# Reading the interface between a minibinder and a DUF2004 domain

The surface this binder covers on its target, a bacterial DUF2004 domain-containing protein, has three parts: the face of a β-sheet, a lysine- and arginine-rich stretch near the N-terminus, and a neighboring helix with the loop leading into it.

Target sequence: MLEPYRKKNRPMRKQSDQGLDDKRYELLRKFVQALSDLDSSTLQEDFDLTSVMILEIYELLPVYFLEGAAISIPLPTYGAAGDLIPLMTTYDYGDGDIAVECYLLGDGEPSEAILHVHFEKGNLIYGFINS

Starting binder, 71 residues: MKREYNPVYIQDLKGNPILSFFVKADISLDDLIKEIKEVVKENGIKDYVAKGRIKDGTILIMVNDKPYLVR

Backbone model:
Amino acid sequence: MLEPYRKKNRPMRKQSDQGLDDKRYELLRKFVQALSDLDSSTLQEDFDLTSVMILEIYELLPVYFLEGAAISIPLPTYGAAGDLIPLMTTYDYGDGDIAVECYLLGDGEPSEAILHVHFEKGNLIYGFINS
Amino acid sequence: MKREYNPVYIQDLKGNPILSFFVKADISLDDLIKEIKEVVKENGIKDYVAKGRIKDGTILIMVNDKPYLVR
């Protein structure tokens, strides 16, 4: 078998004109709430993060956020007037799966932290956080 | 452990996303390097940075075919 470790899903990324549907937005919100709460159990059990991934996140969060800051995602209505810099970008794979780049908010204010996730078959898959 | 796949991200040297794909979450380091090299070759990508994860979740970064294991 020539490709035992790879799923054949390699679209060139294209920015979508549509935002996240309600179900995907709620999953993203729950994931980021678990980050904000340092809820390792939810991250492991509901989002399948390994301990290495969780430790990586816990080392990164203080770089971007003051201790105790509430970490969140932009409201679905953010930028509805069309005059704001986008804080969430989605990329469509053409088969219903999407990739998301989302600036995280600290106490409601945009930070330099960008969360990268994928949605595959309705599941949120954590990628990484960078700036 | 229920995760079956991890994403791999390919970007240009300026940080612009080019593509992403999935690999099995239990992939070894050597096999991840091989898969990334195959994907970039198949897509005609010459100058890139790749980010993926091996079986314990540790990040692999590649810069133009040179691998760096982070933590």
């Amino acid at each position: 078998m020539l490709e035992p470790y790879r799923k054949k899903n390699r679209p060139m990324r294209k920015q979508s004109d549509q935002g996240l549907d309600d179900k995907r937005y709620e999953l993203l919100r729950k994931f980021v709430q678990a980050l904000s709460d340092l809820d390792s159990s939810t991250l492991q059990e509901d989002f399948d993060l390994t301990s290495v991934m969780i430790l990586e996140i816990y080392e990164l969060l203080p770089v971007y956020f003051l201790e105790g800051a509430a970490i969140s995602i932009p409201l679905p209505t953010y930028g509805a007037a069309g005059d704001l810099i986008p804080l969430m970008t989605t990329y469509d794979y053409g088969d219903g799966d999407i990739a998301v780049e989302c600036y995280l908010l600290g106490d409601g204010e945009p930070s330099e932290a960008i969360l990268h996730v994928h949605f595959e078959k309705g599941n949120l898959i954590y990628g990484f956080i960078n700036s | 452990m229920k995760r079956e796949y991890n994403p791999v991200y390919i970007q240009d040297l300026k940080g612009n996303p080019i593509l992403s794909f999935f690999v099995k979450a239990d992939i070894s380091l050597d096999d991840l390097i091989k898969e990334i090299k195959e994907v970039v070759k198949e897509n005609g990508i010459k100058d890139y940075v790749a980010k993926g994860r091996i079986k314990d979740g540790t990040i692999l970064i590649m810069v133009n075919d040179k691998p760096y294991l982070v933590r």

Every structure and binding outcome here is a computational prediction, not a measurement.

At the start, the binder's first two strands lie against the target's sheet around H118 and I125. Its second strand also pairs with the N-terminal stretch, its helix faces target R6, and its third and fourth strands reach toward target F128 and E56. Each mutant is made from, and compared with, the best design so far, called the reference. Swaps always refer to binder residues.

## I18A + R53S

With I18A + R53S, predicted association with the target is disfavored relative to the starting design, which remains the reference. Binder I18, on the second strand, only grazes target M12 and R13. Binder R53, on the third, rests against target M53, forms a salt bridge with E56 and hydrogen-bonds to the G127 backbone. Serine is probably too short for that work, but the mutant cannot be placed reliably and either swap could contribute.

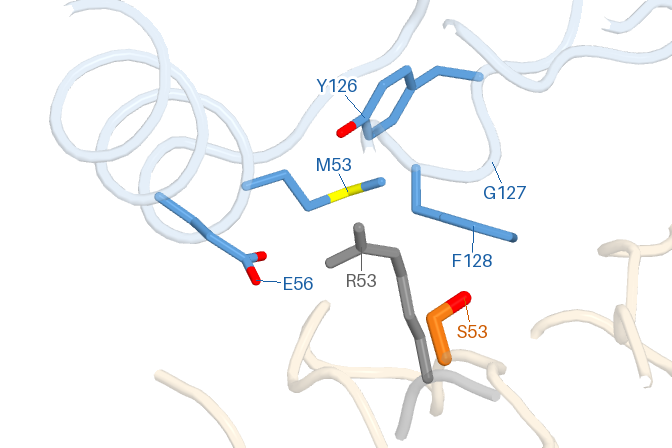
R53S beside target M53, E56 and Y126 to F128, with the old side chain gray, the new one orange and target residues blue. The close-ups each come from a single predicted structure, whose polar contacts are dashed; only those that persist from model to model count as bonds in the text.

## K51Y

Next to the reference, the K51Y mutant is predicted to bind far better. The third-strand lysine lies against target F128; tyrosine keeps that contact and adds a hydrogen bond to target N130. A rigid ring plausibly suits phenylalanine better than a flexible, charged chain does, while its hydroxyl serves the polar neighbor. K51Y is carried forward.

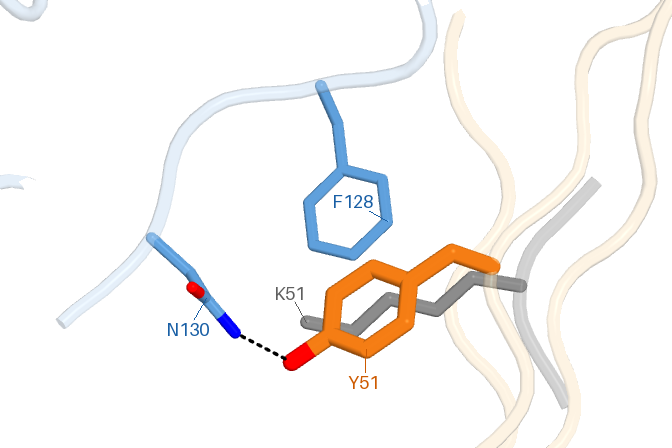
K51Y with target F128 and N130.

## R53A + I59A

The expectation is that R53A + I59A greatly weakens binding. In the reference, binder I59 on the fourth strand touches target E56 and F128, close to where R53 makes its salt bridge. Two alanines remove both charge and bulk from this patch. No dependable complex emerges, and their effects cannot be separated.

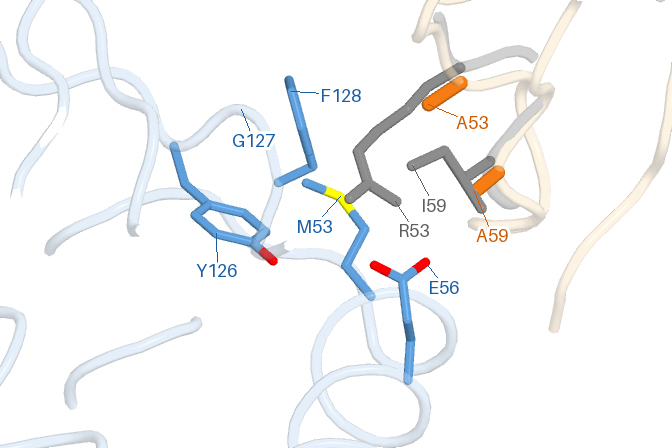
R53A + I59A laid onto the earlier design's pose, with target M53, E56 and Y126 to F128.

## E35Q + Y51N

Computed against the reference, E35Q + Y51N is strongly negative for binding. Binder E35, in the helix, touches target Y5 and forms a salt bridge with R6, which neutral glutamine cannot do. Asparagine at 51 can still make hydrogen bonds but has no ring to lay on target F128. Either loss could matter, and the mutant's placement is too uncertain to tell.

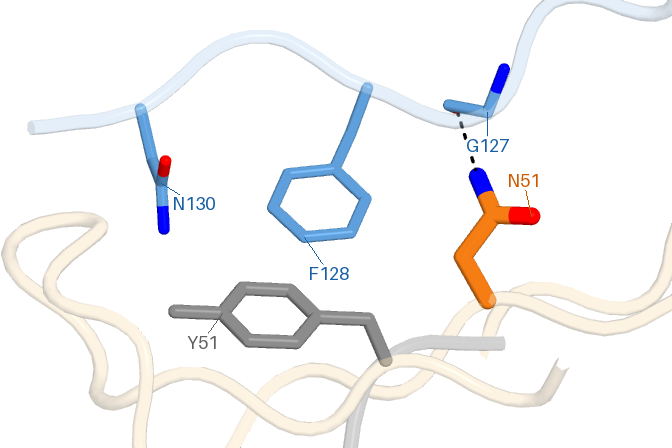
Y51N with target G127, F128 and N130.

## Y5M + F22Y

Adding Y5M + F22Y should make binding much weaker. Methionine at binder position 5 retains the contact with target K7. The larger change is on the second strand, where F22 pairs backbone to backbone with target K7 and nestles among K7, H118, E120 and I125. Tyrosine hydrogen-bonds to H118 and keeps only that partner. Its hydroxyl may favor a different seating of the ring, though Y5M could share responsibility.

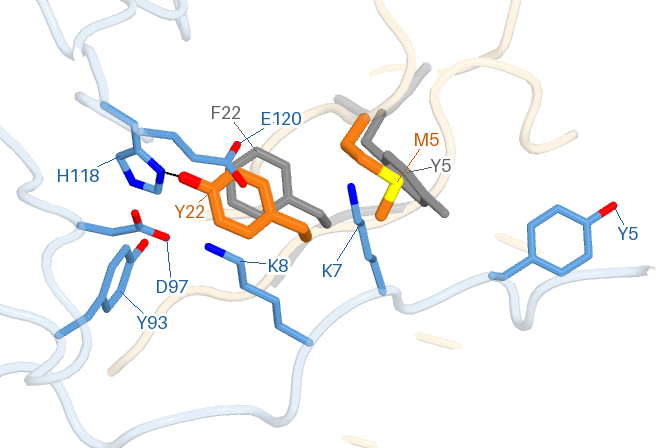
Y5M + F22Y with target Y5, K7, K8, Y93, D97, H118 and E120.

## Y9W

With the reference as baseline, Y9W leaves predicted affinity about level. Binder Y9, on the first strand, covers target H116, H118, G127 and F128 and hydrogen-bonds to H118. Tryptophan gives up H116 and that bond but reaches M12 and V117. Nearby, binder S20 loses its own bond to H118 and settles against target Y93. Broader coverage may offset the lost polar contacts. The reference keeps Y9.

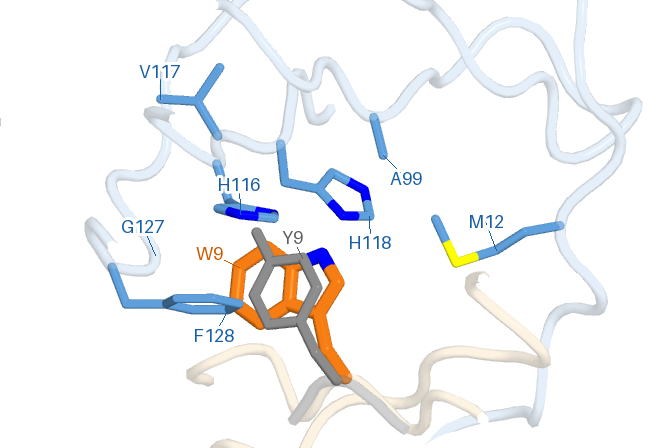
Y9W with target M12, A99, H116 to H118, G127 and F128.

## I18G + F22Y

For the binder carrying I18G + F22Y, modelled association is strongly disfavored. In this reference, binder I18 and F22 make backbone hydrogen bonds with target M12 and K7, respectively. Glycine tends to loosen a β-strand, so it could undermine that pairing. The model offers no trustworthy arrangement to inspect. F22Y has now fared badly twice, though never alone.

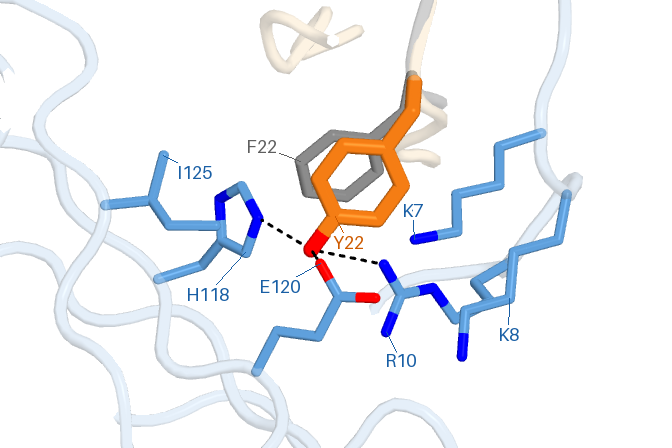
F22Y with target K7, K8, R10, H118, E120 and I125.

## Y5F

The Y5F mutant is predicted to bind about as well as the reference. Without its hydroxyl, this first-strand ring shifts from target K7 to target Y5. The hydroxyl therefore seems dispensable, but removing it brings no clear gain, and the swap is not kept.

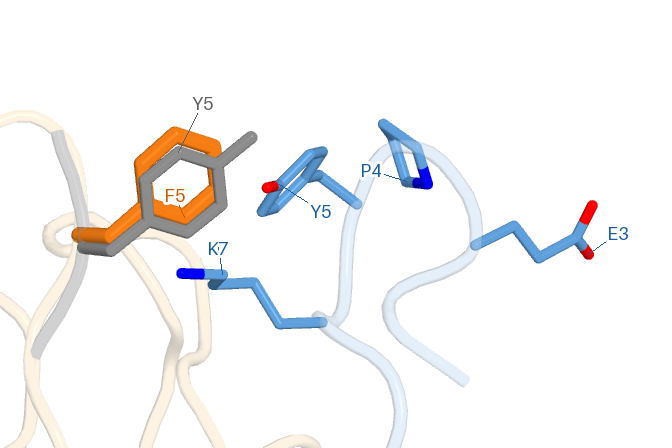
Y5F with target E3, P4, Y5 and K7.

## E4K + V23I

E4K + V23I is expected to weaken binding sharply. Binder E4 sits in a loop with no consistent target contact, and V23, on the second strand, just brushes target Y5 and R6. The mutant has no reliable docked structure, and these sparse contacts do not explain the result. Added positive charge near the target's basic stretch is one possibility; crowding by isoleucine is another.

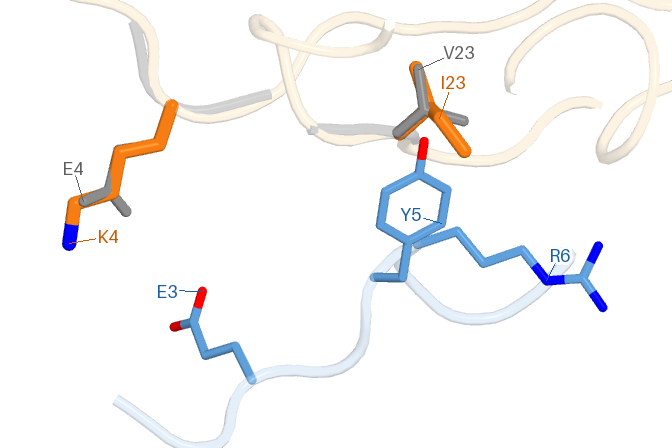
E4K + V23I laid onto the earlier design's pose, with target E3, Y5 and R6.

## R3L

For R3L, the computed outcome is negative for binding. Binder R3, in the opening loop, lies against target D48 and hydrogen-bonds to the F47 backbone. Leucine keeps D48 and gains I125, but its side chain cannot donate a hydrogen bond. The new nonpolar contact apparently does not repay losing that bond and a positive charge beside an aspartate.

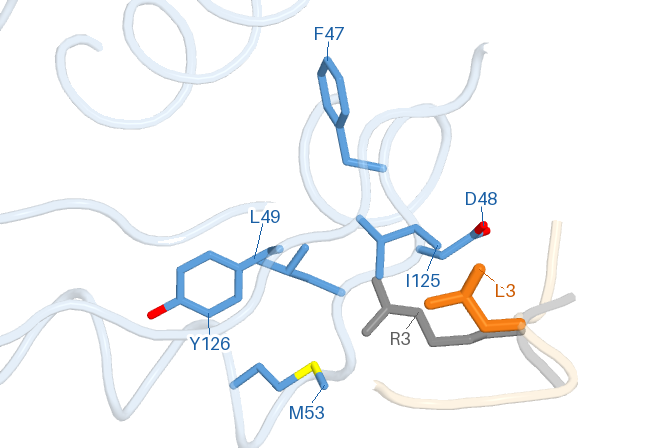
R3L with target F47 to L49, M53, I125 and Y126.

## F22W + I59L

Adding F22W + I59L should make binding tighter. Tryptophan preserves the backbone pairing with target K7 and the packing on H118, E120 and I125, while reaching D97 with a new hydrogen bond. Leucine at 59 stays on target E56, with no F128 contact in this model, and binder D31 gains a hydrogen bond to target Y5. The larger ring with its NH donor is a tempting explanation, but neither swap is tested alone. Both enter the reference.

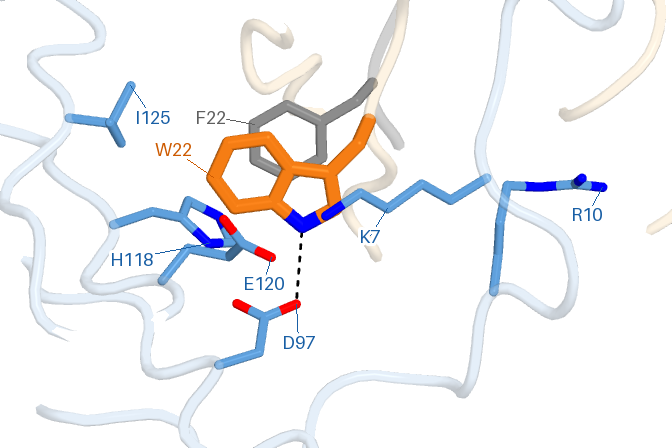
F22W with target K7, R10, D97, H118, E120 and I125.

## M1N + Q11F

Against the updated reference, M1N + Q11F raises predicted affinity. Binder position 1 hardly meets the target with either side chain. On the first strand, Q11 only skims target H116, F128 and N130, whereas phenylalanine packs against H116 and F128. A ring filling the space beside two other rings is the likelier source of the gain. Both swaps are carried forward.

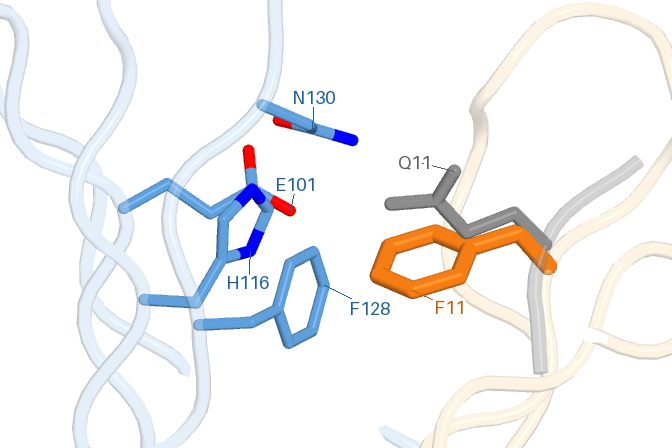
Q11F with target E101, H116, F128 and N130.

## F11G

With F11G, predicted association is disfavored relative to the reference. Glycine makes no lasting target contact, and neighboring binder Y9 also loses target H116. A new salt bridge from binder E38 to target R6 does not compensate. This single swap supports a role for the F11 ring, although glycine may also loosen the strand.

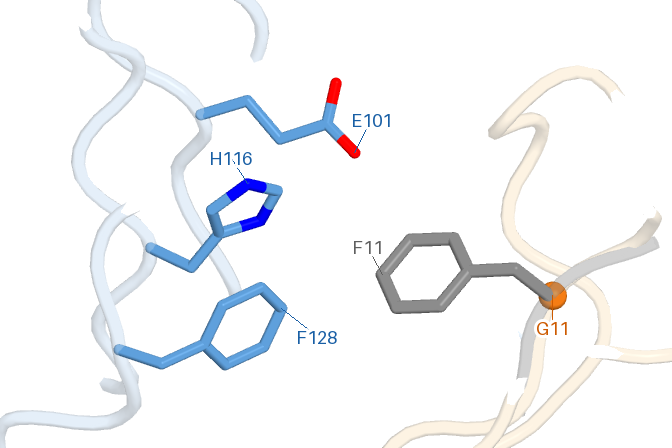
F11G with target E101, H116 and F128.

## D26E + R53N

Next to the reference, D26E + R53N is predicted to bind far worse. Binder loop position 26 has no regular target partner before or after. Asparagine at 53 still touches target M53 but loses the E56 salt bridge and the G127 hydrogen bond, while binder V70 comes against E56. The contacts point toward the missing arginine, without clearing D26E.

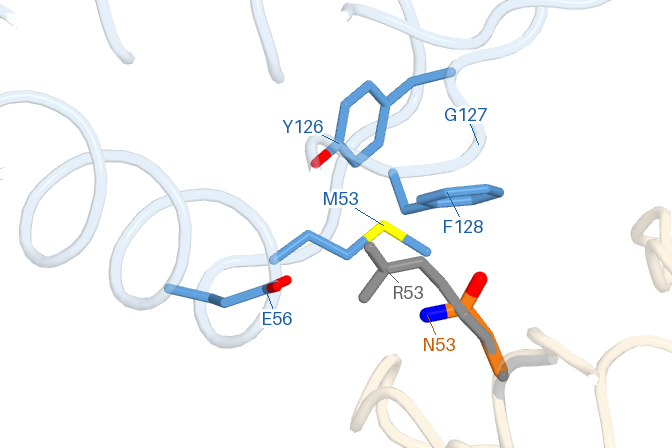
R53N with target M53, E56 and Y126 to F128.

## E38L + R53A

The prediction is that E38L + R53A severely weakens binding. Binder E38 is only marginally in touch with target R6 in this reference, but leucine removes a negative charge from the helix facing it. Alanine again strips away the charged tip of R53. The complex is too uncertain to show which matters more.

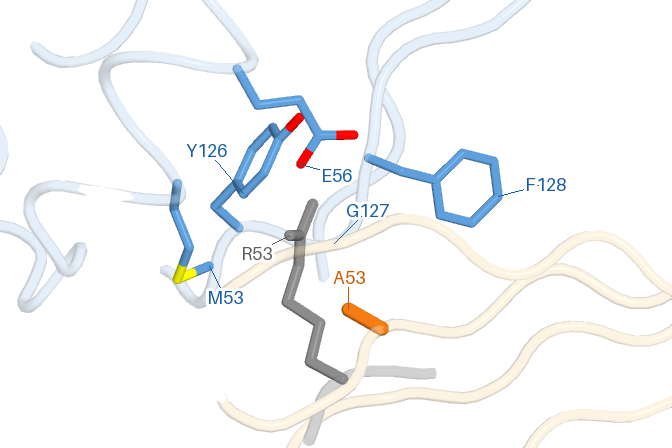
R53A with target M53, E56 and Y126 to F128.

## P17V + W22L

Computed against the reference, P17V + W22L is heavily negative for binding. Binder loop position 17 trades target M12 and Y91 for R13. Leucine at 22 keeps the K7 backbone pairing but loses target R10 and I125, both touched by W22 in this reference.

Further off, binder Y9 leaves target G127, S20 loses its backbone bond with target R10, and Y51 loses its bond to target N130. New hydrogen bonds from binder R3 and E42 to target D48 and N9 do not make up for this. A smaller side chain and a more flexible loop may together let the binder slip.

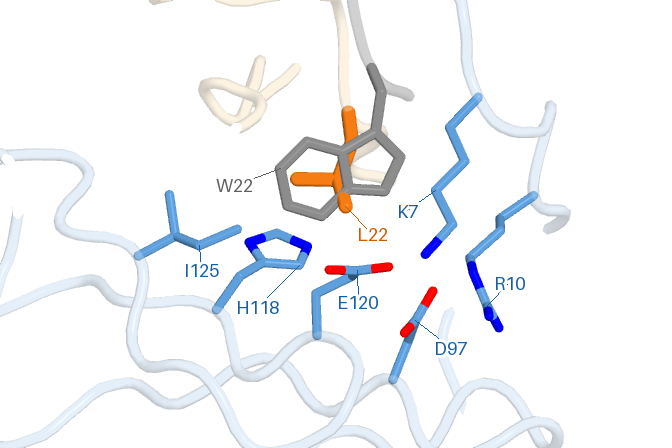
W22L with target K7, R10, D97, H118, E120 and I125.

## R53S

Adding R53S alone should make binding weaker. Serine scarcely reaches target M53 and G127, and the E56 salt bridge disappears. Binder R3 gains a bond to the target Y126 backbone and E38 a salt bridge with target R6, yet neither restores the balance. With no accompanying swap, this is direct evidence that the models favor arginine here.

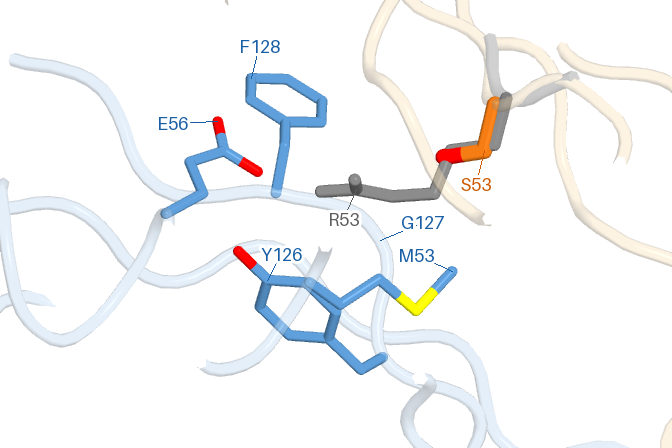
R53S with target M53, E56 and Y126 to F128.

## N1M + Y9F

Relative to the reference, N1M + Y9F lowers predicted affinity. Binder position 1 loses only a faint touch on target D48. Phenylalanine at 9 keeps target H118, G127 and F128 but loses H116 and the hydrogen bond to H118. Binder W22 also loses its backbone pairing with target K7, and V23 replaces K24 against target Y5. Tryptophan managed without the hydroxyl, so phenylalanine may suffer from offering no extra surface in exchange. N1M could also contribute.

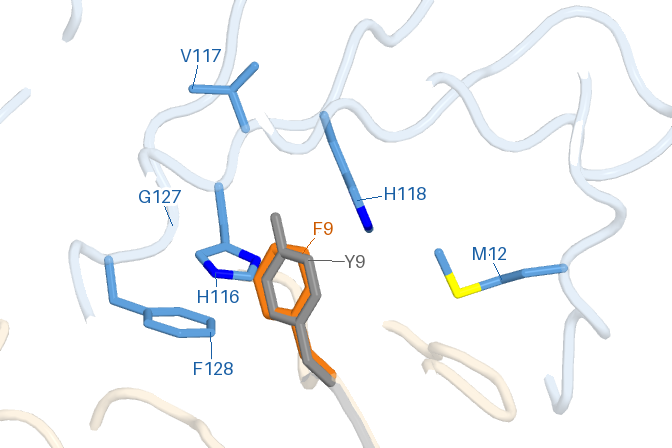
Y9F with target M12, H116 to H118, G127 and F128.

## E42Q + R53Y

For E42Q + R53Y, modelled association is strongly disfavored. Glutamine in the binder's helix loses the salt bridge with target R6. Tyrosine at 53 preserves the contact with target M53 and the G127 hydrogen bond, but cannot pair charges with E56. Binder R3 gains a bond to target Y126, while binder Y9, W22 and D56 lose links to target H116, K7 and T50, respectively. Removing two salt bridges is a plausible cause, though their shares are unknown.

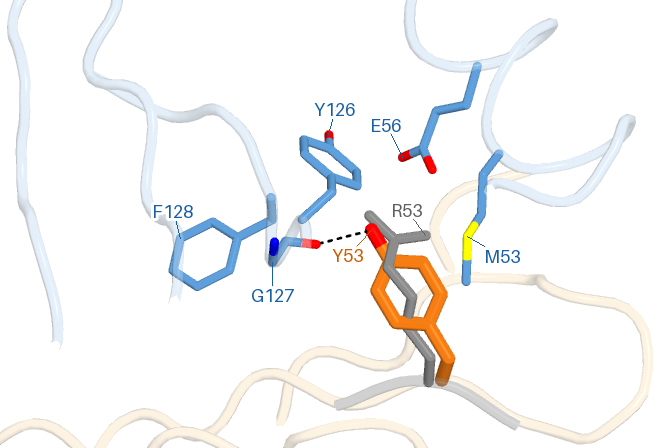
R53Y with target M53, E56 and Y126 to F128.

## The resulting binder

The best design carries M1N + Q11F + F22W + K51Y + I59L. It is predicted to bind far better than the start, with a confidently modelled interface.

Its sequence: NKREYNPVYIFDLKGNPILSFWVKADISLDDLIKEIKEVVKENGIKDYVAYGRIKDGTLLIMVNDKPYLVR

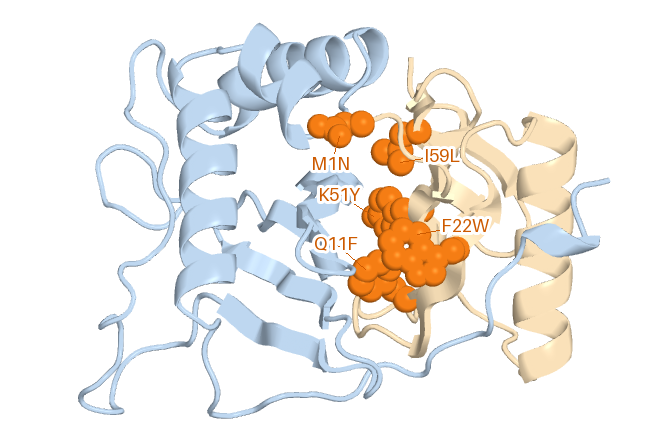
The whole final complex, with the target pale blue, the binder pale orange and side chains that differ from the start as orange spheres.

## What this target wants from a binder

The predictions favor aromatic side chains across the target's sheet. Binder Y51 covers target F128 and bonds to N130, and is the clearest individual gain. F11 covers target H116 and F128, while position 9 accepts tyrosine or tryptophan over H118. Binder W22 fits among target K7, R10, H118, E120 and I125; its bond to D97 is absent from the final model, so packing seems the steadier feature.

They also favor an intact second strand, with binder I18, S20 and W22 pairing with the backbones of target M12, R10 and K7. Around this, charges should complement the target: binder R53 reaching target E56, with L59 packed alongside, and binder E35 and E42 facing target R6, although those glutamates are only changed together with other residues. Arginine is also preferred to leucine at binder position 3.

The models argue against replacing R53, putting glycine in the contacting strands, or shrinking the rings at 11, 22 and 51. Tyrosine at 22, phenylalanine at 9 and E4K + V23I also merit caution, with the evidence for each coming only from paired swaps.